Designing a minibinder against an SRPBCC domain protein

The target is an SRPBCC domain-containing protein from Pseudonocardiaceae. Its site is a patch where strands, loops and a helical stretch meet.

Target sequence: MADASSATTKEFGFTRIIDAPRERVFEAWTDPDQLAAWWGPTGFSTARSTVSIDARPGGEWAATMKSDGEDGTEVPFHGVYKDLESPSVLSFTLIDDNHVDADNAELIVVAFNDQGEKTEIVFKQIGHLPDEQIEPSRQGWLSFMESLADYLAQA

The 66-residue starting binder: MSEEIKNELLKEIREAMRIVSENENYSENTMFLAFLYAYVSRPDITDEELEEARKELYRFLEKLEQ

Folding the sequences together gives this model.
Amino acid sequence: MADASSATTKEFGFTRIIDAPRERVFEAWTDPDQLAAWWGPTGFSTARSTVSIDARPGGEWAATMKSDGEDGTEVPFHGVYKDLESPSVLSFTLIDDNHVDADNAELIVVAFNDQGEKTEIVFKQIGHLPDEQIEPSRQGWLSFMESLADYLAQA
Amino acid sequence: MSEEIKNELLKEIREAMRIVSENENYSENTMFLAFLYAYVSRPDITDEELEEARKELYRFLEKLEQ
């Protein structure tokens, strides 16, 4: 019998120091103009026209990143905010654009811990990713954090 | 040598993303491939990490063919 289901909720994450105060970092995650400027890993970019943010509990968010290559594969993200406690905590869901199933949503939790002139991001993803996808996904999100750090260094 | 292997793998991942997006309506599959692309794109990726990423790509593609 092929294993087509995940039996348990899984959690993975990382900690990353960002060289900006947490008010700036939190704003970069919640301002649609700013999110559009950094959303995506190396090799992807996000058009502002695809970004919408209703930054409140129960508000919806969406963004579509696009591969920089010739064929330009689009990777849409959308979900619902759960917690927003500026400037310290943000959480939201990731919902598959091709199939909306609330039981299938991934939950992202981001804490922005004060480190003086810097911020400690504590990132967690909670959901049902297959085990073999966890490390590539963790590294993918770390690449997002490089994009965020680059954006904030320019501002 | 490592740079040639890296570039070939990146090409394979992009082709996989294109095929999946045209034949399957699953953003989670395309998201994984995009993340794998970013992983392989790291300037400090090692030969061991490249080989592991190649194995993961083929394992993923085999599952899709079931």

Every structure and outcome here is computed, and no affinity has been measured.

The binder has three helices, and the second lies across the site, from the target's Val75 and Phe77 to its Pro136 and Trp141. Each step edits the best design so far, the incumbent, and is compared with it. Edited residues are always the binder's, and the partners they touch are the target's.

1. Q: Ala34, in helix 2, rests on Phe44, and Lys63, in helix 3, forms a salt bridge with Glu132. What does Ala34→Val + Lys63→Arg do? A: The variant scores above the start and becomes the incumbent. Val34 reaches Pro41, Met65 and Val75 as well as Phe44, while Arg63 keeps the bridge and adds Pro130. The pose shifts, and binder Thr30 gains hydrogen bonds to Asp96. Valine may fill a hydrophobic hollow better, though the edits cannot be separated.

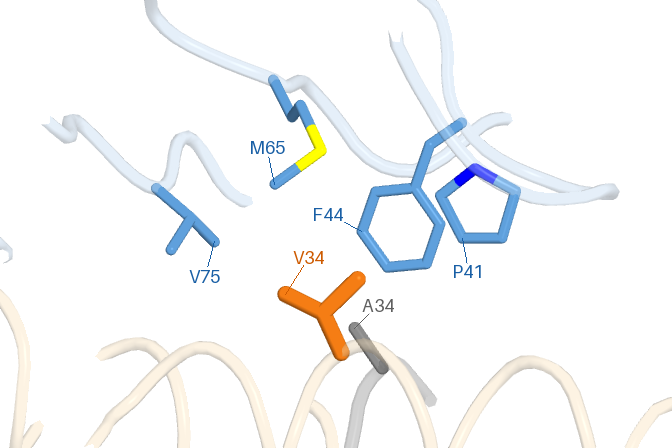
Ala34→Val beside the target's Pro41, Phe44, Met65 and Val75, with the old side chain gray, the new one orange and target residues blue. Throughout, dashed lines are the polar contacts of just the one model drawn; the text follows the consensus of the predictions, so the two can differ.

2. Q: Ser21, in helix 1, has a backbone hydrogen bond with Asn98, and Arg59, in helix 3, grazes Glu132. How does Ser21→Lys + Arg59→Pro fare? A: It is less likely to bind, by the model, and has no reliable pose. Proline lacks the amide hydrogen a helix needs, so it may disturb helix 3.

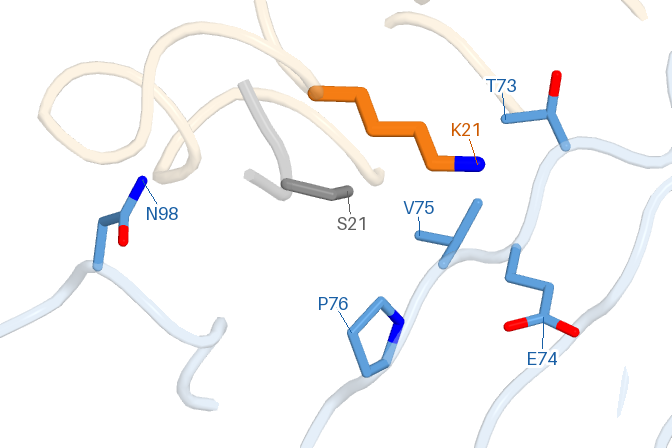
Ser21→Lys near the target's Glu74, Val75, Pro76 and Asn98.

3. Q: Met17, in helix 1, touches Phe44 and Val75, while Thr30, in helix 2, touches Val75 and hydrogen-bonds to Asp96. What about Met17→Tyr + Thr30→Met? A: The calculation disfavors the pair and cannot place it with confidence. Both side chains grow, perhaps crowding Val75, and methionine lacks threonine's hydroxyl.

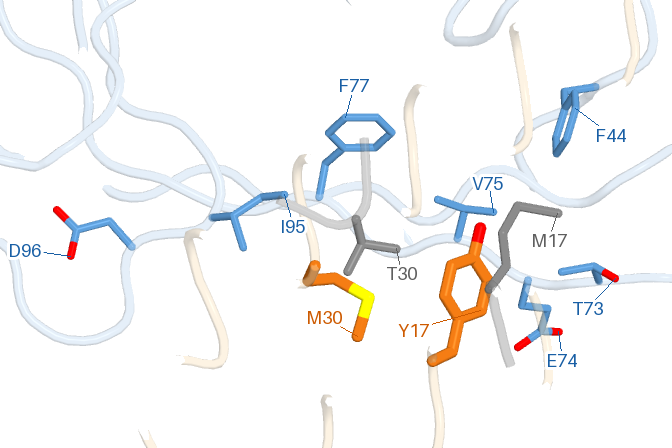
Met17→Tyr + Thr30→Met with the target's Phe44, Val75, Phe77 and Asp96.

4. Q: In helix 2, Asn29 only brushes Phe77, Leu94 and their neighbors, and Ala38 sits against Pro41. What follows from Asn29→Trp + Ala38→Asn? A: The design scores below the incumbent, and its position is uncertain. Tryptophan may be too bulky here, or asparagine too polar beside the proline ring.

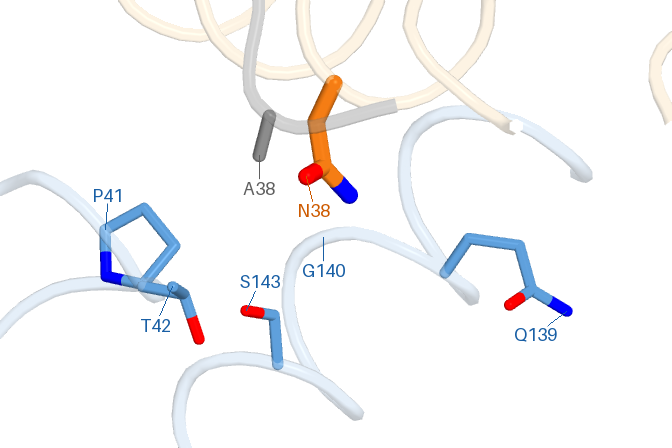
Ala38→Asn near the target's Pro41, Gln139 and Gly140.

5. Q: Tyr26, in the loop before helix 2, has a backbone hydrogen bond with His99, and Val34 lies among Pro41, Phe44, Met65 and Val75. Where does Tyr26→Leu + Val34→Leu land? A: It lands below the incumbent, with no dependable pose. Leucine may overfill the hollow at 34, or the loop may need its aromatic ring.

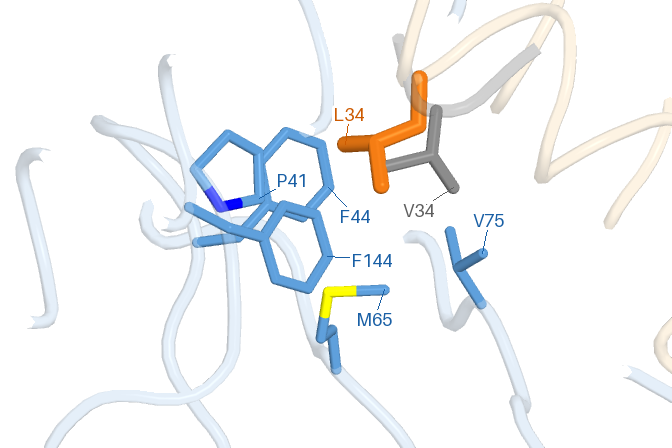
Val34→Leu among the target's Pro41, Phe44, Met65 and Val75.

6. Q: With Thr30 against Val75 and Asp96, and Val34 in its hollow, what does Thr30→Arg + Val34→Met bring? A: Binding is less likely, by the model, which settles on no pose. A longer residue at 34 again accompanies a loss, suggesting limited room, although arginine beside nonpolar Val75 could also be responsible.

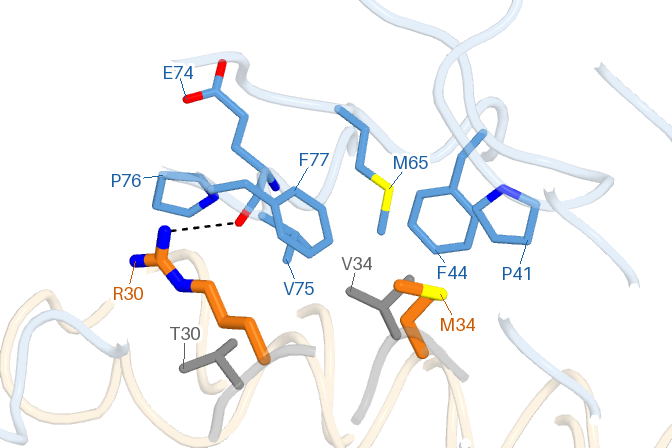
Thr30→Arg + Val34→Met near the target's Phe44, Met65, Val75 and Phe77.

7. Q: In mid-helix 2, Met31 contacts Met65, Phe77, Leu94 and Phe144, and Phe35 contacts Ser137, Gly140, Trp141 and Phe144. How does Met31→Ile + Phe35→Val compare? A: It is disfavored by the calculation, and no trustworthy pose emerges. Both replacements are shorter and branch near the backbone, so they may not reach deeply enough.

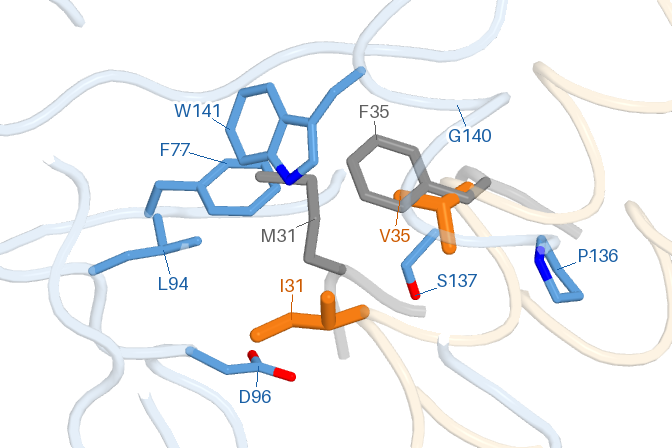
Met31→Ile + Phe35→Val with the target's Phe77, Leu94, Gly140 and Trp141.

8. Q: Phe35 lies against the target helix around Gly140 and Trp141, while Tyr39, a turn further on, has no steady partner. What comes of Phe35→Leu + Tyr39→His? A: The pair scores far above the incumbent and replaces it. Leu35 keeps phenylalanine's partners, and His39 meets Pro136 and Gln139. Elsewhere, binder Met31 gains Trp141, Val34 gains Phe144 and Ala38 gains Gly140. The smaller side chains plausibly let helix 2 sit closer, though neither is tested alone.

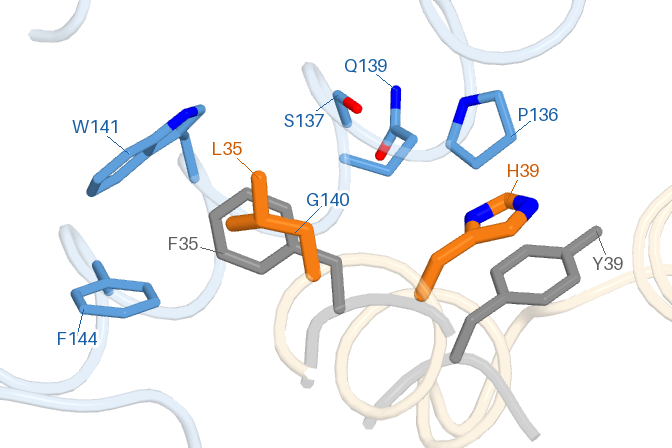
Phe35→Leu + Tyr39→His along the target's Pro136, Gln139, Gly140 and Trp141.

9. Q: Thr30 now touches Val75 and Phe77, and Met31 touches Met65, Phe77, Leu94 and Trp141. What is the effect of Thr30→Leu + Met31→Leu? A: The score is about level, and the incumbent stays. Leu30 adds Asp96, while Leu31 trades Met65 and Trp141 for Glu106. Gains and losses may cancel.

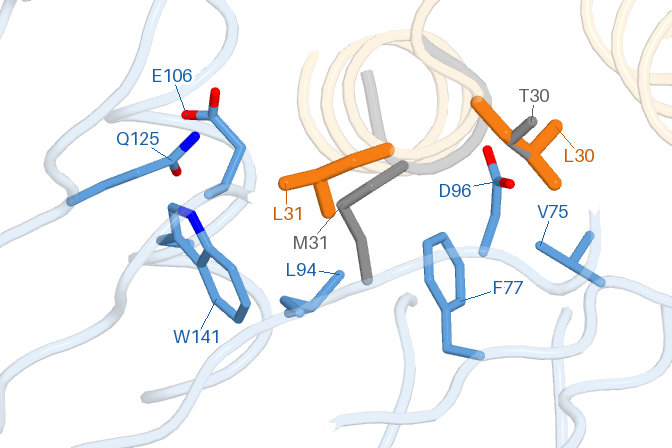
Thr30→Leu + Met31→Leu near the target's Val75, Phe77, Leu94 and Trp141.

10. Q: Arg14, in helix 1, forms a salt bridge with Asp71, and Lys55, in helix 3, has no lasting contact. How does Arg14→His + Lys55→Glu turn out? A: It is about as likely to bind, by the model, and is not kept. His14 hydrogen-bonds to Ser67, Asp71 and Thr73, perhaps compensating for the bridge. Glu55 also finds no regular partner.

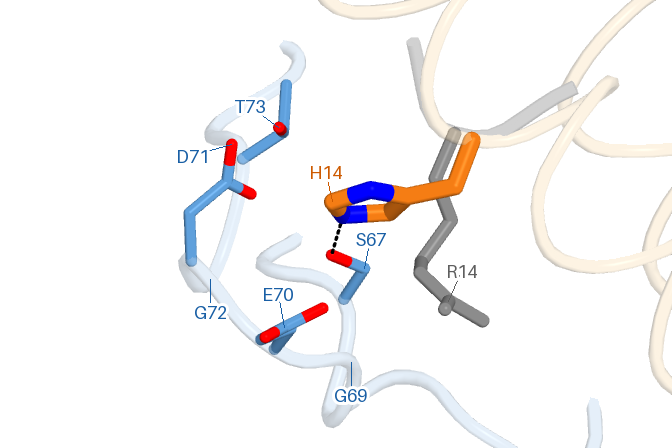
Arg14→His beside the target's Ser67, Asp71 and Thr73.

11. Q: Arg14 pairs with Asp71, and Glu28, at the start of helix 2, lies against Glu106. What does the model make of Arg14→Lys + Glu28→Leu? A: The calculation favors it, making it the incumbent. Lys14 hydrogen-bonds to the backbone of Asp68. Leu28 touches Leu94, Asp96 and Glu106, with a backbone hydrogen bond to Asp96, and the preceding binder loop gains contacts with Phe77 and Asn98. Removing a negative charge from an acidic patch probably helps, though Lys14 may contribute.

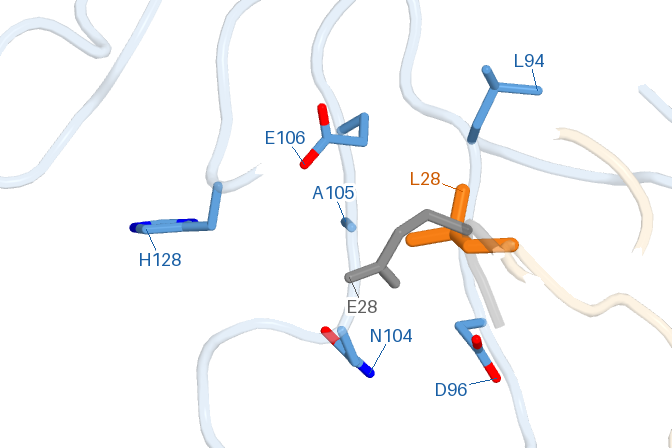
Glu28→Leu near the target's Leu94, Asp96 and Glu106.

12. Q: Thr30 rests on Val75, and Leu35 on Ser137, Gly140, Trp141 and Phe144. What happens with Thr30→Tyr + Leu35→Val? A: The variant scores far below the incumbent and cannot be placed reliably. As in step 7, valine may be too short at 35, and tyrosine may also crowd position 30.

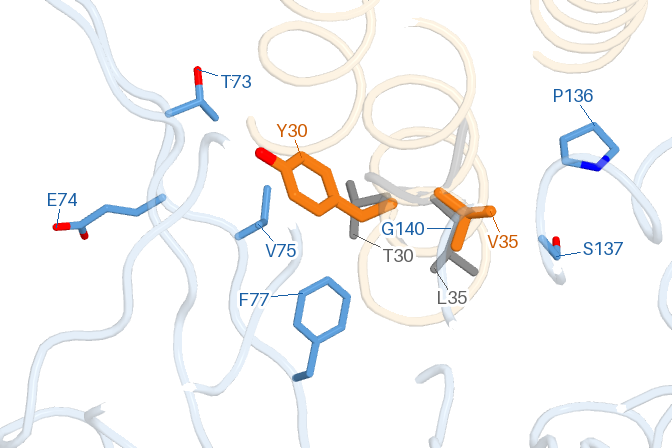
Thr30→Tyr + Leu35→Val, overlaid on the earlier design's pose, near the target's Val75, Phe77, Ser137 and Gly140.

13. Q: Met31 nestles among Met65, Phe77, Leu94 and Trp141, and Arg63 bridges to Glu132. How about Met31→Lys + Arg63→Tyr? A: This is much less likely to bind, by the model. Lys31 keeps only Phe77 of those partners and hydrogen-bonds to the backbone of Ile95, while Tyr63 holds no steady contact. Putting a charge in a hydrophobic pocket is the likely cost.

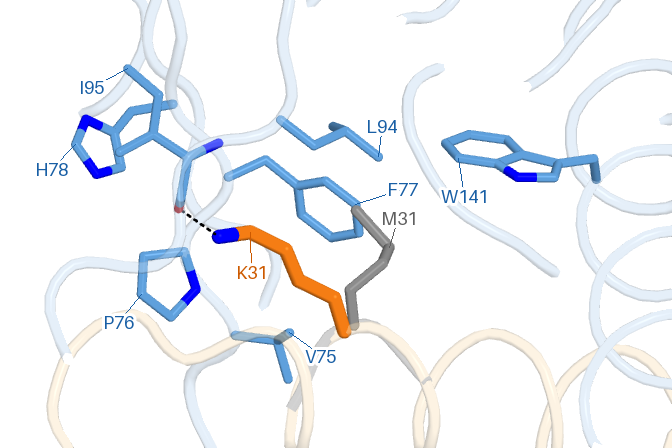
Met31→Lys with the target's Phe77, Leu94, Ile95 and Trp141.

14. Q: Met31 occupies that pocket, and its neighbor Phe32 touches Gln133. What results from Met31→Gln + Phe32→Gly? A: The calculation strongly disfavors it and gives no convincing pose. Glutamine brings a polar amide to the pocket, and glycine removes a ring and may loosen the helix.

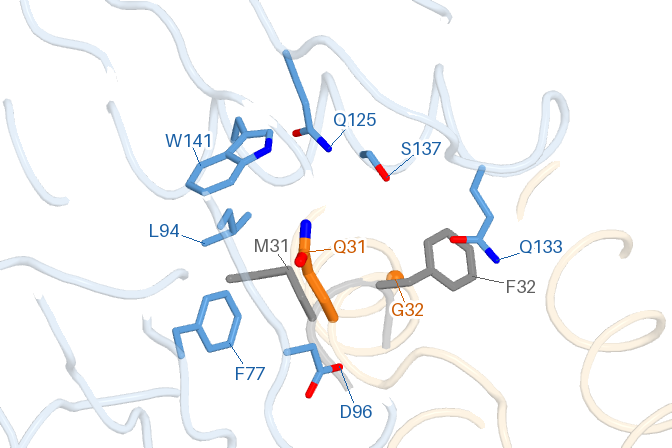
Met31→Gln + Phe32→Gly near the target's Phe77, Leu94, Gln133 and Trp141.

15. Q: Thr30 touches Val75, and Met31 spans Met65, Phe77, Leu94 and Trp141. Where does Thr30→Ile + Met31→Leu rank? A: It scores below the incumbent. Ile30 gains no new partner, and Leu31 loses Met65 and Leu94. Leucine seems to cover less of the pocket than methionine, as in step 9, where the residue at 30 may have compensated.

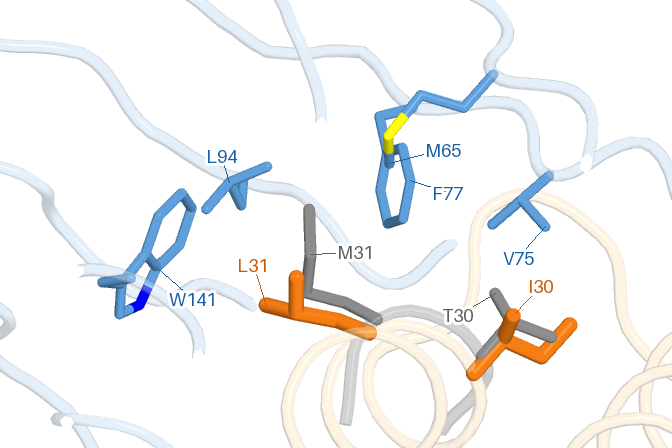
Thr30→Ile + Met31→Leu among the target's Met65, Val75, Phe77, Leu94 and Trp141.

16. Q: Tyr37, in helix 2, leans on Phe44, and Arg63 pairs with Glu132. What does Tyr37→Gln + Arg63→Asn yield? A: The design is more likely to bind, by the model, and takes over as incumbent. Gln37 still touches Phe44, Asn63 has no steady partner, and binder Met17 picks up Val75. These contacts do not explain the gain, but the salt bridge appears dispensable.

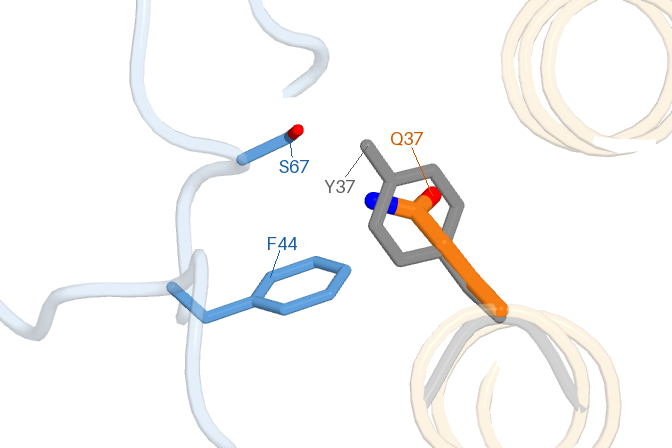
Tyr37→Gln beside the target's Phe44 and Ser67.

17. Q: Leu35 sits against Ser137, Gly140, Trp141 and Phe144, and Gln37 against Phe44. How does Leu35→Met + Gln37→Pro do? A: It scores far below the incumbent. The pose shifts, with Met35 keeping leucine's partners and Pro37 only skimming Phe44. Proline distorting the main binding helix is the likelier cause.

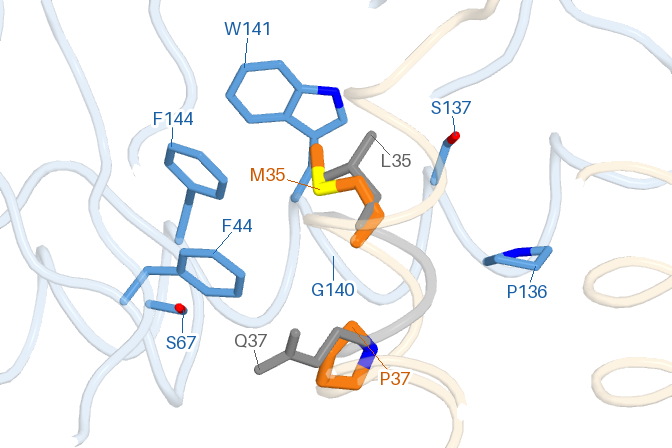
Leu35→Met + Gln37→Pro with the target's Phe44, Gly140, Trp141 and Phe144.

18. Q: Thr30 contacts Val75 and Phe77, and Met31 sits in the pocket by Leu94 and Trp141. What about Thr30→Asn + Met31→Glu? A: The pair is heavily disfavored by the calculation. Asn30 loses Phe77 but gains a backbone hydrogen bond to Asp96. Glu31 hydrogen-bonds to Gln125, loses Met65 and Trp141, and comes close to Glu106. Charge repulsion and lost packing probably outweigh the new bonds.

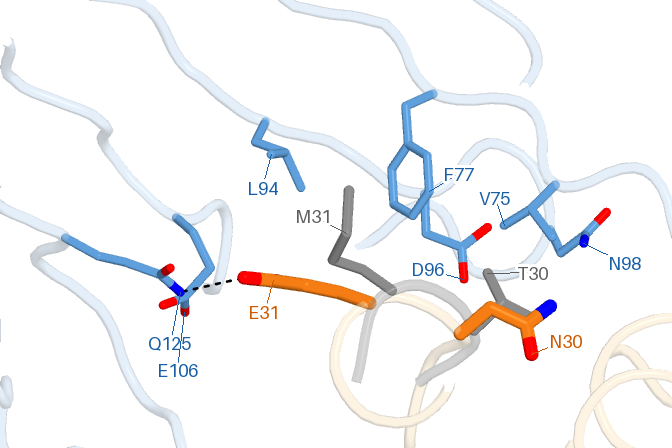
Thr30→Asn + Met31→Glu near the target's Phe77, Asp96, Glu106 and Gln125.

19. Q: Tyr26 lies along Pro76, Phe77, His78 and Asp97, with backbone hydrogen bonds to Pro76 and Asp97, while Met31 fills its pocket. What follows from Tyr26→Phe + Met31→Gln? A: Binding is far less likely, by the model. Phe26 keeps the packing but exchanges the Pro76 bond for one with Asn98. Gln31 retains only Phe77, so polarity at 31 is again the main suspect.

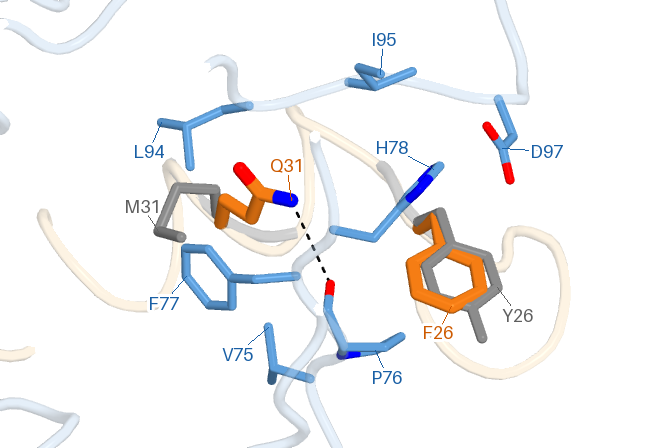
Tyr26→Phe + Met31→Gln with the target's Pro76, Phe77, His78, Leu94 and Asp97.

The best design comes from step 16. It scores far above the start, has a confidently predicted interface, and carries Arg14→Lys + Glu28→Leu + Ala34→Val + Phe35→Leu + Tyr37→Gln + Tyr39→His + Lys63→Asn.

Final sequence: MSEEIKNELLKEIKEAMRIVSENENYSLNTMFLVLLQAHVSRPDITDEELEEARKELYRFLENLEQ

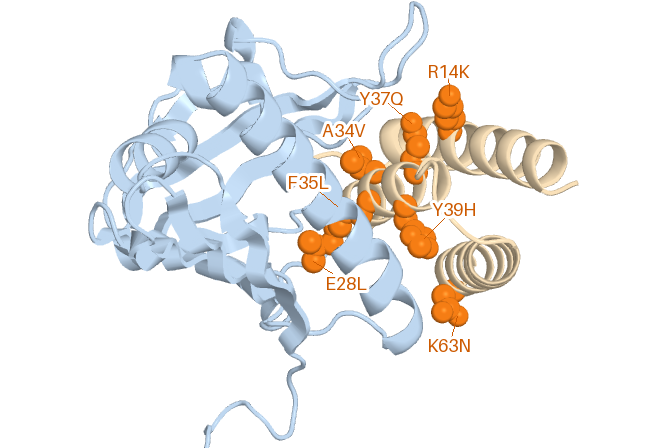
The final complex, with the target pale blue, the binder pale orange and side chains that differ from the start as orange spheres.

What does this target want? With the caution that every edit is tested in a pair, the predictions favor an unbroken helix 2 with a closely fitted hydrophobic face. Binder position 31 suits long, flexible methionine, which reaches the target's Met65, Phe77, Leu94 and Trp141. Position 34 suits compact valine by Pro41 and Phe44, and position 35 suits leucine by Gly140 and Trp141. At the edges, the favored design has leucine at 28 near the acidic patch, threonine at 30 on Val75, alanine at 38 on Pro41 and histidine at 39 by Pro136, while binder Tyr26 ties the loop to Pro76 and Asp97.

The predictions argue against polar or charged residues at 31, acids near the target's Asp96 and Glu106, long side chains at 34, very bulky ones at 30, valine at 35, and proline or glycine within the helices.